# Reading an Interface Swap by Swap: A Helical Minibinder on a YbhB/YbcL Family Protein

The target is a YbhB/YbcL family Raf kinase inhibitor-like protein, or possibly one domain of it. The binder is a small bundle of helices. Nothing here has been measured: the structures are modelled, and every verdict on a swap comes from a model's confidence in the interface, not from an experiment.

Target sequence: MIIESPAFREGDVIPVKYTCDGEDMSPPLKWRDVPSNAKSIAIICEDPDAPLIKWIHWIIYNIPPEIGELNENIPKKEEIEGGIRQGKNSWNKFGYGGPCPPGKKPHRYYFRMYALDIKINVQQPLKKRNLLKLMEGHIIEEAELMGKYSRK

Starting binder sequence: LLKMAKKLLRAFLKRFPDVDVEKLIKEAEADEDDIEQLAKALEKIAEKYEGNDEKQDKVAEDIVENYGEPEHAKVMMLLLANVIIKLEKQ

Backbone model:
Amino acid sequence: MIIESPAFREGDVIPVKYTCDGEDMSPPLKWRDVPSNAKSIAIICEDPDAPLIKWIHWIIYNIPPEIGELNENIPKKEEIEGGIRQGKNSWNKFGYGGPCPPGKKPHRYYFRMYALDIKINVQQPLKKRNLLKLMEGHIIEEAELMGKYSRK
Amino acid sequence: LLKMAKKLLRAFLKRFPDVDVEKLIKEAEADEDDIEQLAKALEKIAEKYEGNDEKQDKVAEDIVENYGEPEHAKVMMLLLANVIIKLEKQ
Repeated sequence: MIIESPAFREGDVIPVKYTCDGEDMSPPLKWRDVPSNAKSIAIICEDPDAPLIKWIHWIIYNIPPEIGELNENIPKKEEIEGGIRQGKNSWNKFGYGGPCPPGKKPHRYYFRMYALDIKINVQQPLKKRNLLKLMEGHIIEEAELMGKYSRK
Repeated sequence: LLKMAKKLLRAFLKRFPDVDVEKLIKEAEADEDDIEQLAKALEKIAEKYEGNDEKQDKVAEDIVENYGEPEHAKVMMLLLANVIIKLEKQ
């Protein structure tokens, strides 16, 4: 299973459009080779290089395994078309929050993709811990895309 | 640990004096994993500079300087307040 972006390559700088210094919208994502037994896809974007704690930038789940992509600028709300849902990021807001790393040192932003053998059917807003607990024992395959960003 | 957490929260409040931490605690939920991560990071800092209040104060100020956005700082202050509350209940 492979995840990539039309907007940047593995290890490249994330375009400013998808950061706090630009329009702060989610980047476009594409993936392939999803396991045939997958029932849903989840993606978590995180910055492990943030001071003190890992910073969660995006939680999106119940993505249909057949669609193969997400367009840029996913609405910042819990419920999206096609049964797709978003959780709360580290700002306690639904959807994507772009890179905004302190200092001049580049931070790494990991878009971690999970192919799941379930769909997640809960009514409450999810955070990373909730999603990880619900995924426990249900992850068929994982993939990741890493982009970097530093503020000038 | 408790001392270092208080130093850091005070440094955040000095830079972001309009933030109402009590209101944040009442109105926002803190992620338990983030609380744990923060506590572990602060413990390492407290051990590294044990007995050196001046360096602990300087480290707290340096960390806060890296938070230019108030929304980012509010999350950190919420987490710090929760760490302090948990330690004071022990």

The starting design lays three helices and a loop against the target. Helix 3 runs along a loop of the target: binder L38 and A41 rest on target L52, D34 sits against I53, and Q37 touches I53 while its side chain hydrogen-bonds to the backbone of K54. Near the start of that helix, D33 forms a salt bridge with target R129. Helix 4 brings I63 to L52 and N66 to P102. In the loop that follows, Y67 covers P51 and hydrogen-bonds to its backbone. Helix 5 supplies H72, V75 and M76, which meet the aromatic face of W55, with V75 also reaching W91 and M76 reaching L52.

The surface is therefore mostly greasy and aromatic, with positive charge at one edge (R129 and K127). In each round, swaps are made on the best design so far, called the reference.

## 1. L38M and E69M

L38M, in helix 3, and E69M, in the loop before helix 5, are together predicted to leave binding about where it was, so the reference stands. M38 still covers target L52, as L38 does. M69 stays at the fringe, near C100 and now R151. Exchanging one flexible greasy side chain for another at 38 probably changes little, since L52 asks only for a nonpolar partner.

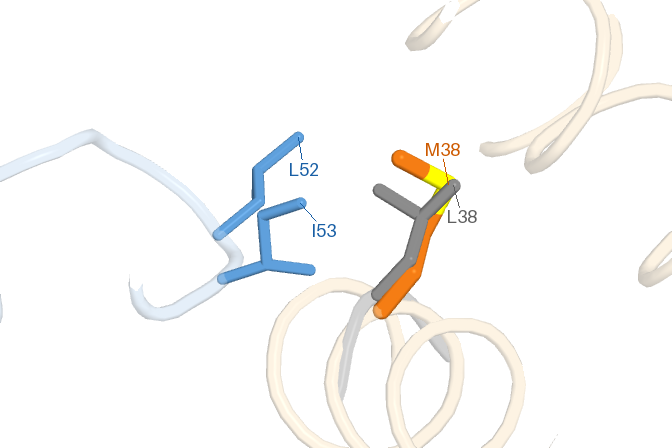
Close-up of L38M, with the old side chain in gray, the new one in orange, and target residues L52 and I53 in blue. Only one of the repeated predictions is pictured each time, with dashes for its possible hydrogen bonds; the discussion ignores those that don't recur across predictions.

## 2. N66F and V75K

N66F, at the end of helix 4, and V75K, in helix 5, are together predicted to impair binding, and the reference is kept. F66 spreads over A50, P51, P101 and P102, where N66 meets only P102. K75, however, loses V75's hold on W55 and W91 and just grazes I53 and S90. Binder D34 and M76 also give up contacts, with I53 and W55 respectively. A charged side chain may suit this aromatic patch less well than valine, but the pair is not separated.

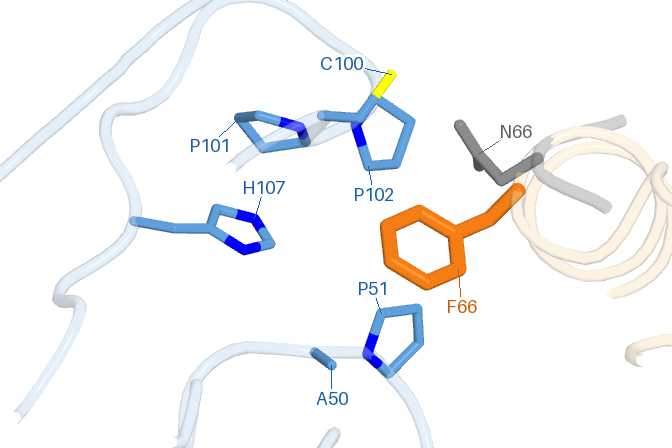
Close-up of N66F, with the old binder laid onto the new pose and target residues A50, P51, C100, P101, P102 and H107 drawn.

## 3. L8D and E29Q

L8D, in helix 1, and E29Q, in the loop before helix 3, are together predicted to be severely damaging. Neither is carried forward. In the reference, L8 lightly meets target L52 and E29 lies near K127. The variant is not placed reliably on the target, so there are no new contacts to read. An acid in place of a leucine near greasy L52 is a plausible cause, though E29Q also removes a negative charge near a lysine.

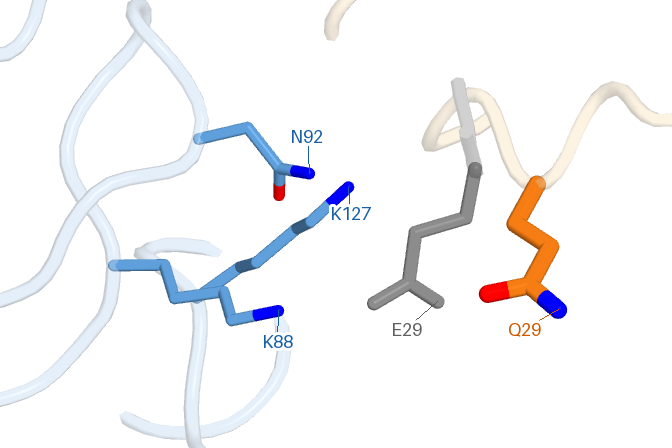
Close-up of E29Q, with target residues K88, N92 and K127 drawn.

## 4. E71L and H72Y

E71L and H72Y, neighbors in helix 5, are together predicted to be tolerated, with no real change in binding; the reference stays as it is. Y72 keeps H72's contact with W55, adds W91 and C100, and hydrogen-bonds to the backbone of C100. L71 stays close to W91 but loses E71's slight contact with K93. The larger contact area at 72 brings no predicted gain, and the contacts do not say why.

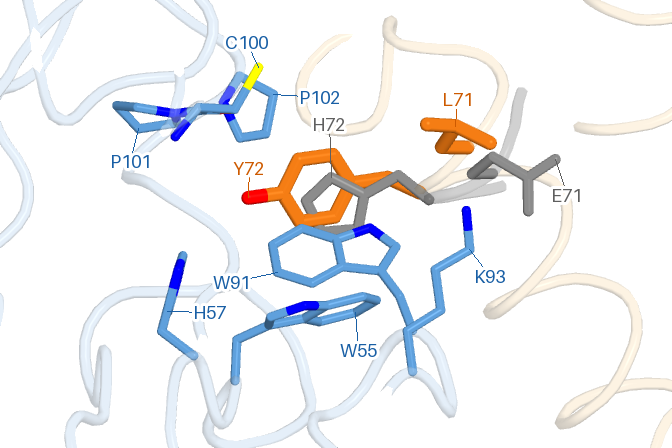
Close-up of H72Y and E71L, with target residues W55, H57, W91, K93, C100, P101 and P102 drawn.

## 5. D31A and V75L

D31A, in the loop leading into helix 3, and V75L, in helix 5, are together predicted to damage binding badly, and both are dropped. In the reference, D31 lies near target K127, and V75 rests on W55 and W91. With the variant, the model no longer settles on a dependable interface. Leucine is as greasy as valine, so if V75L contributes, its size or shape is the likelier problem; the loss of an acid near K127 could matter too.

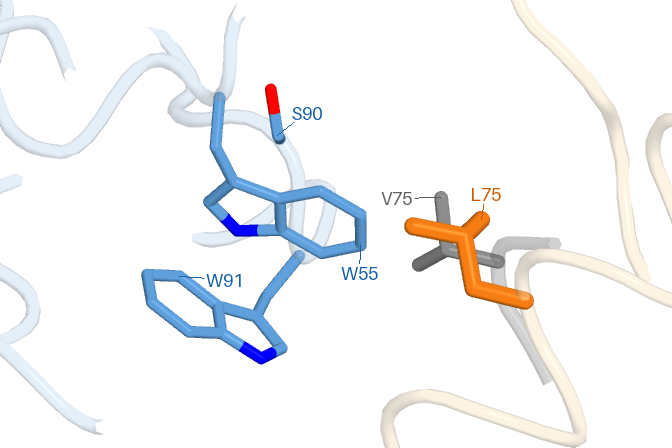
Close-up of V75L, with target residues W55, S90 and W91 drawn.

## 6. E32R and E69H

E32R, at the start of helix 3, and E69H, in the loop before helix 5, are together predicted to be neutral for binding, so the reference does not change. R32 brings a positive charge close to target R129, which should be unfavorable. Meanwhile H69 sits more firmly on C100 than E69 does, and binder D31 forms a salt bridge with K127. These gains may offset the like charges, though the pair cannot show that.

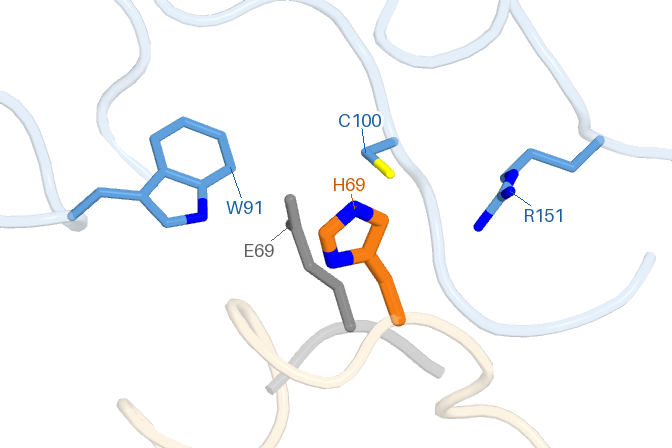
Close-up of E69H, with target residues W91, C100 and R151 drawn.

## 7. E29G

E29G, a single swap in the loop before helix 3, is predicted to be tolerated, with binding about level; the reference is retained. Both E29 and G29 lie only at the edge of target K127, and in the variant the neighboring D31 makes fuller contact with that lysine. Having D31 close by probably makes the acid at 29 dispensable. This also makes L8D the likelier culprit in round 3, although glycine and glutamine are not the same test.

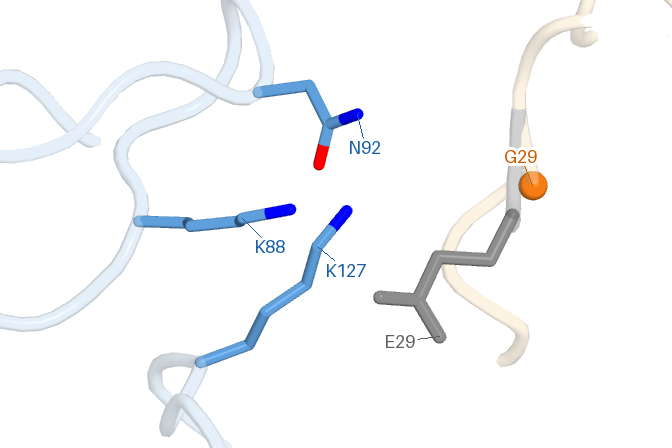
Close-up of E29G, with target residues K88, N92 and K127 drawn.

## 8. A41S and Y67L

A41S, in helix 3, and Y67L, in the loop after helix 4, are together predicted to make no clear difference, and the reference holds. S41 keeps A41's contact with target L52 and adds a side-chain hydrogen bond to its backbone. L67 still covers P51 but cannot make the hydrogen bond that Y67 makes to the backbone there. One polar contact is gained and another lost, which may be why the result is level.

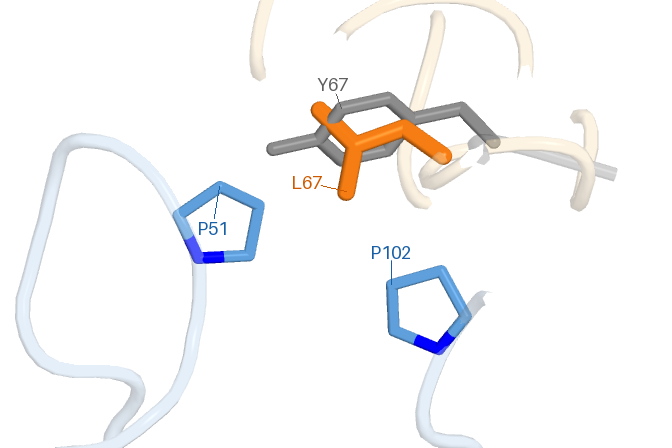
Close-up of Y67L, with target residues P51 and P102 drawn.

## 9. N66Q and H72M

N66Q, in helix 4, and H72M, in helix 5, are together predicted to improve binding, and both enter the reference. Q66 holds the same contact with target P102 as N66. M72 keeps H72's place on W55 and extends to W91. A flexible, nonpolar side chain seems a reasonable match for two tryptophans, but the swaps arrive together, so the gain belongs to the pair.

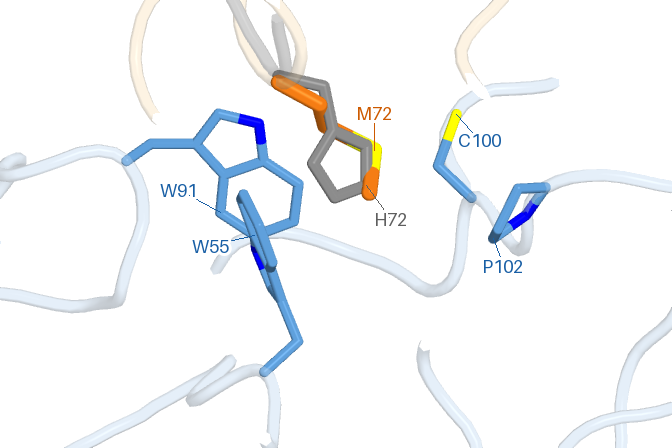
Close-up of H72M, with target residues W55, W91, C100 and P102 drawn.

## 10. M72S

M72S, alone in helix 5, is predicted to be tolerated, with binding essentially unchanged, so M72 stays in the reference. S72 still touches target W55 but gives up W91, and binder M76 loses its contact with I53. Those losses would suggest a weaker interface, yet the prediction barely moves. The wide reach of M72 is therefore not clearly what drives the gain in round 9.

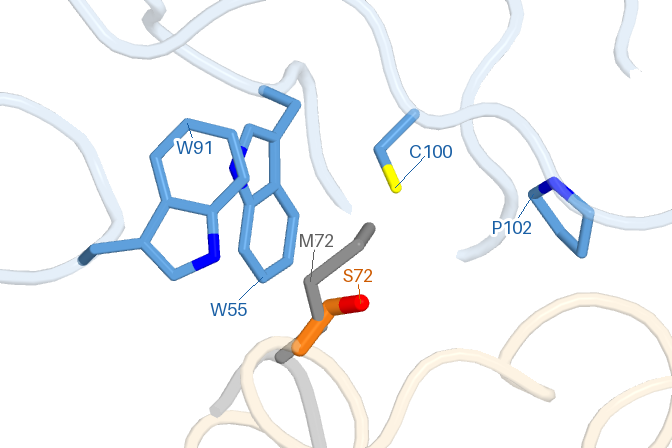
Close-up of M72S, with target residues W55, W91, C100 and P102 drawn.

## 11. E32D and M72I

E32D, at the start of helix 3, and M72I, in helix 5, are together predicted to impair binding; neither is kept. I72 still lies against both W55 and W91, as M72 does. D32, one carbon shorter than E32, no longer reaches R129. The hydrogen bond from Y67 moves from the backbone of P51 to that of L52. These shifts are small, and the contacts do not explain the drop convincingly.

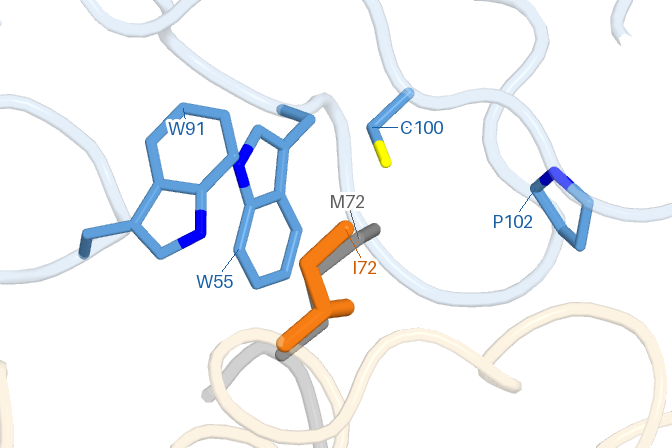
Close-up of M72I, with target residues W55, W91, C100 and P102 drawn.

## 12. Q37E and E69P

Q37E, in helix 3, and E69P, in the loop before helix 5, are together predicted to be neutral, and the reference carries on unaltered. E37 does what Q37 does, touching target I53 and hydrogen-bonding to the backbone of K54. P69 still sits on C100. With both sets of contacts intact, a level result is unsurprising: glutamate is close to glutamine in size and can still serve as a hydrogen-bonding partner.

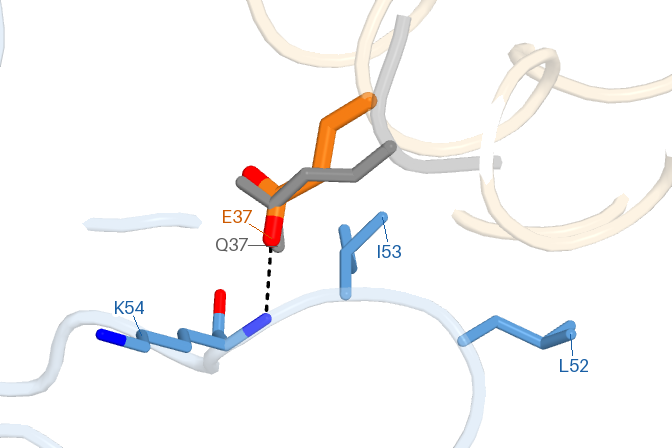
Close-up of Q37E, with target residues L52, I53 and K54 drawn.

## 13. E69L and E71R

E69L, in the loop, and E71R, at the start of helix 5, are together predicted to be severely damaging, and the reference is left alone. Before the swaps, E69 rests on target C100 and E71 lies at the edge of W91. Afterward the model gives no trustworthy placement. Position 69 has accepted several other side chains, which points toward E71R, perhaps because it puts a positive charge in the neighborhood of target K93. No single swap confirms this.

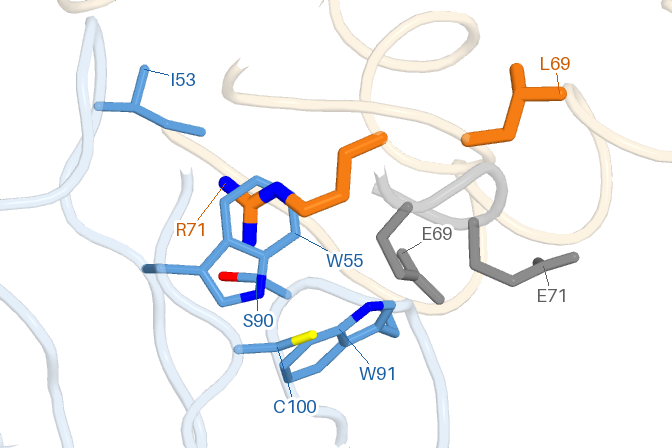
Close-up of E71R and E69L, with the variant laid onto the earlier design's pose and target residues I53, W55, S90, W91 and C100 drawn.

## 14. A41S and G68S

A41S, in helix 3, and G68S, in the loop after helix 4, are together predicted to be advantageous, and both join the reference. S41 stays against target L52 and hydrogen-bonds to its backbone, a contact alanine's side chain cannot make. S68 comes to the edge of P102, where G68 has no steady contact. The new hydrogen bond is an attractive explanation, but A41S brought no gain alongside Y67L, so the credit remains shared.

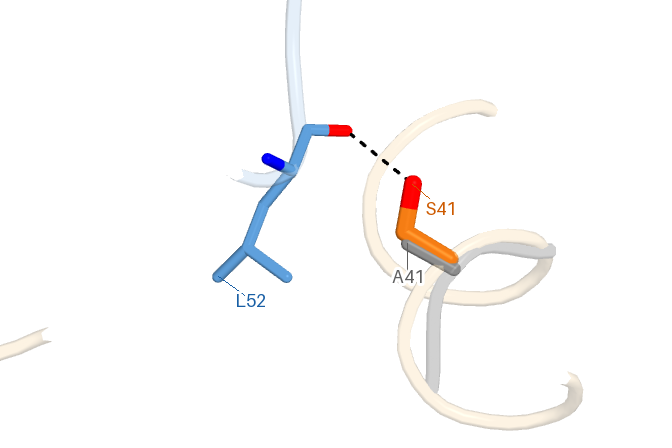
Close-up of A41S, with target residue L52 drawn.

## 15. D34N and Y67N

D34N, in helix 3, and Y67N, in the loop after helix 4, are together predicted to impair binding, and the reference keeps D34 and Y67. N34 still sits on target I53. At 67 the change is larger: Y67 covers P51 and W55 and hydrogen-bonds to the backbone of P51, whereas N67 only skims P51, W55 and P102. Asparagine is probably too small and polar to replace that cover; leucine, which keeps its hold on P51, was tolerated in round 8.

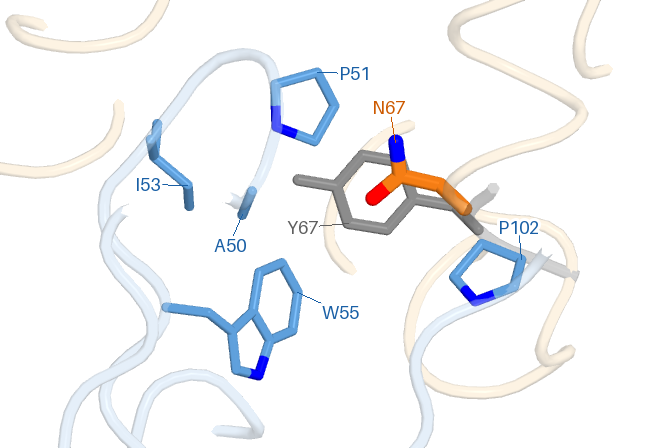
Close-up of Y67N, with target residues A50, P51, I53, W55 and P102 drawn.

## 16. L1M and Q66R

L1M, at the start of the chain, and Q66R, in helix 4, are together predicted to improve binding, and both are carried forward. Neither L1 nor M1 has a steady contact with the target. R66 keeps Q66's place on P51, gives up P102, and hydrogen-bonds to the backbone of D49. Its positive charge may also suit the vicinity of that aspartate. The salt bridge between binder D33 and target R129 is absent in this model, so the gain comes despite that loss.

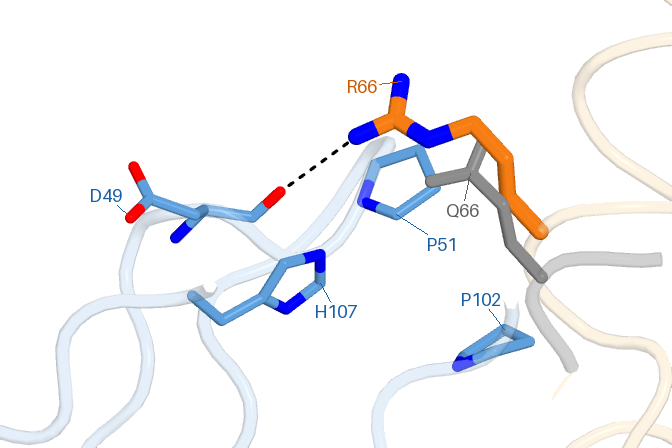
Close-up of Q66R, with target residues D49, P51, P102 and H107 drawn.

## 17. S68D and E69D

S68D and E69D, side by side in the loop before helix 5, are together predicted to be tolerated without real gain or loss, and the reference is unchanged. D68 stays at the edge of target P102, as S68 does, and D69 sits more squarely on C100 than E69. Helix 5 also gains contacts: M72 with C100, V75 with W91 and M76 with W55. Why these additions bring no predicted benefit is not clear from the contacts.

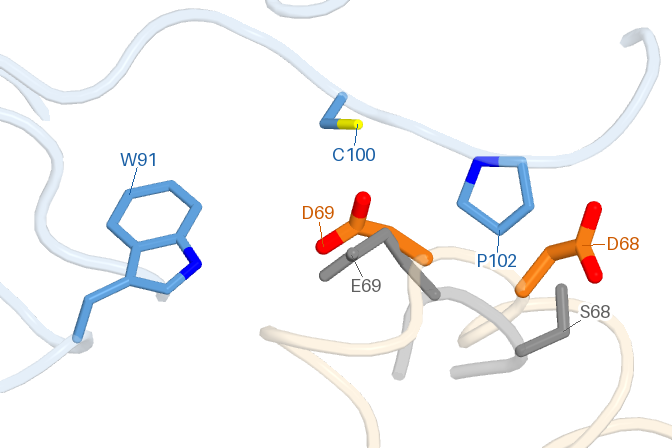
Close-up of E69D and S68D, with target residues W91, C100 and P102 drawn.

## 18. D34A

D34A, a single swap in helix 3, is predicted to improve binding, and it becomes part of the reference. D34 rests on target I53, while the smaller A34 only brushes it. The gain therefore does not come from more contact at this position. An acid beside a greasy isoleucine is probably a poor match, and alanine removes the charge. The salt bridge between D33 and R129 also returns.

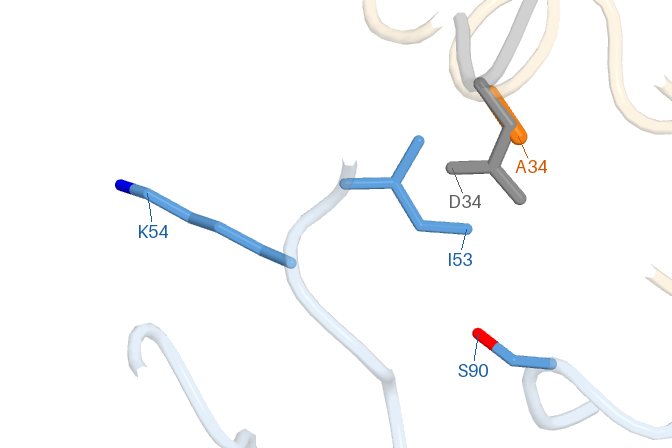
Close-up of D34A, with target residues I53, K54 and S90 drawn.

## The final design

The reference after D34A is the best design overall, and its predicted binding is far better than that of the start. It carries L1M, D34A, A41S, N66R, G68S and H72M.

Final binder sequence: MLKMAKKLLRAFLKRFPDVDVEKLIKEAEADEDAIEQLAKSLEKIAEKYEGNDEKQDKVAEDIVERYSEPEMAKVMMLLLANVIIKLEKQ

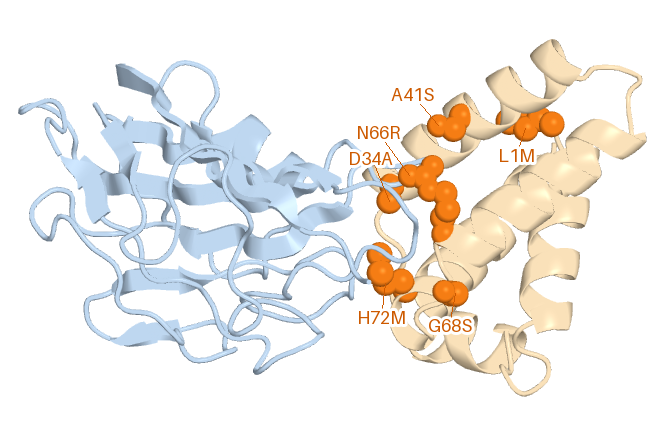
The whole final complex, with the target in pale blue, the binder in pale orange, and the side chains that differ from the start shown as orange spheres.

## What this target wants from a binder

The predictions favor a greasy core centered on target L52, with L38 and I63 resting on it. Methionine also serves at 38. Serine at 41 adds a hydrogen bond to the L52 backbone, though its benefit appears only alongside G68S. At 37, glutamine or glutamate can hold the backbone of K54.

Position 34 gives the clearest lesson, because its swap was tested alone: beside I53, small and uncharged alanine is favored over aspartate. Nearby, acids suit the positive edge of the target. In the final model, D33 and E36 both form salt bridges with R129, and D31 lies against K127.

At 66, arginine is favored, reaching the D49 backbone, P51 and H107, though it arrived with L1M. At 67, a side chain with greasy bulk is the safer choice: tyrosine covers P51 and W55, leucine is tolerated, and asparagine appears in an impaired pair.

Against W55 and W91, the predictions favor keeping valine at 75; lysine and leucine there both belong to losing pairs. Position 72 is less settled: methionine came in with a gain, yet serine does about as well.

The swaps to avoid are a charge in place of L8 and arginine at 71, each with the caution that it was tested only in a pair. Position 69 is forgiving, and extra contact with C100 there brings no clear reward. More contact is not automatically better on this surface; the character of the side chain matters as well.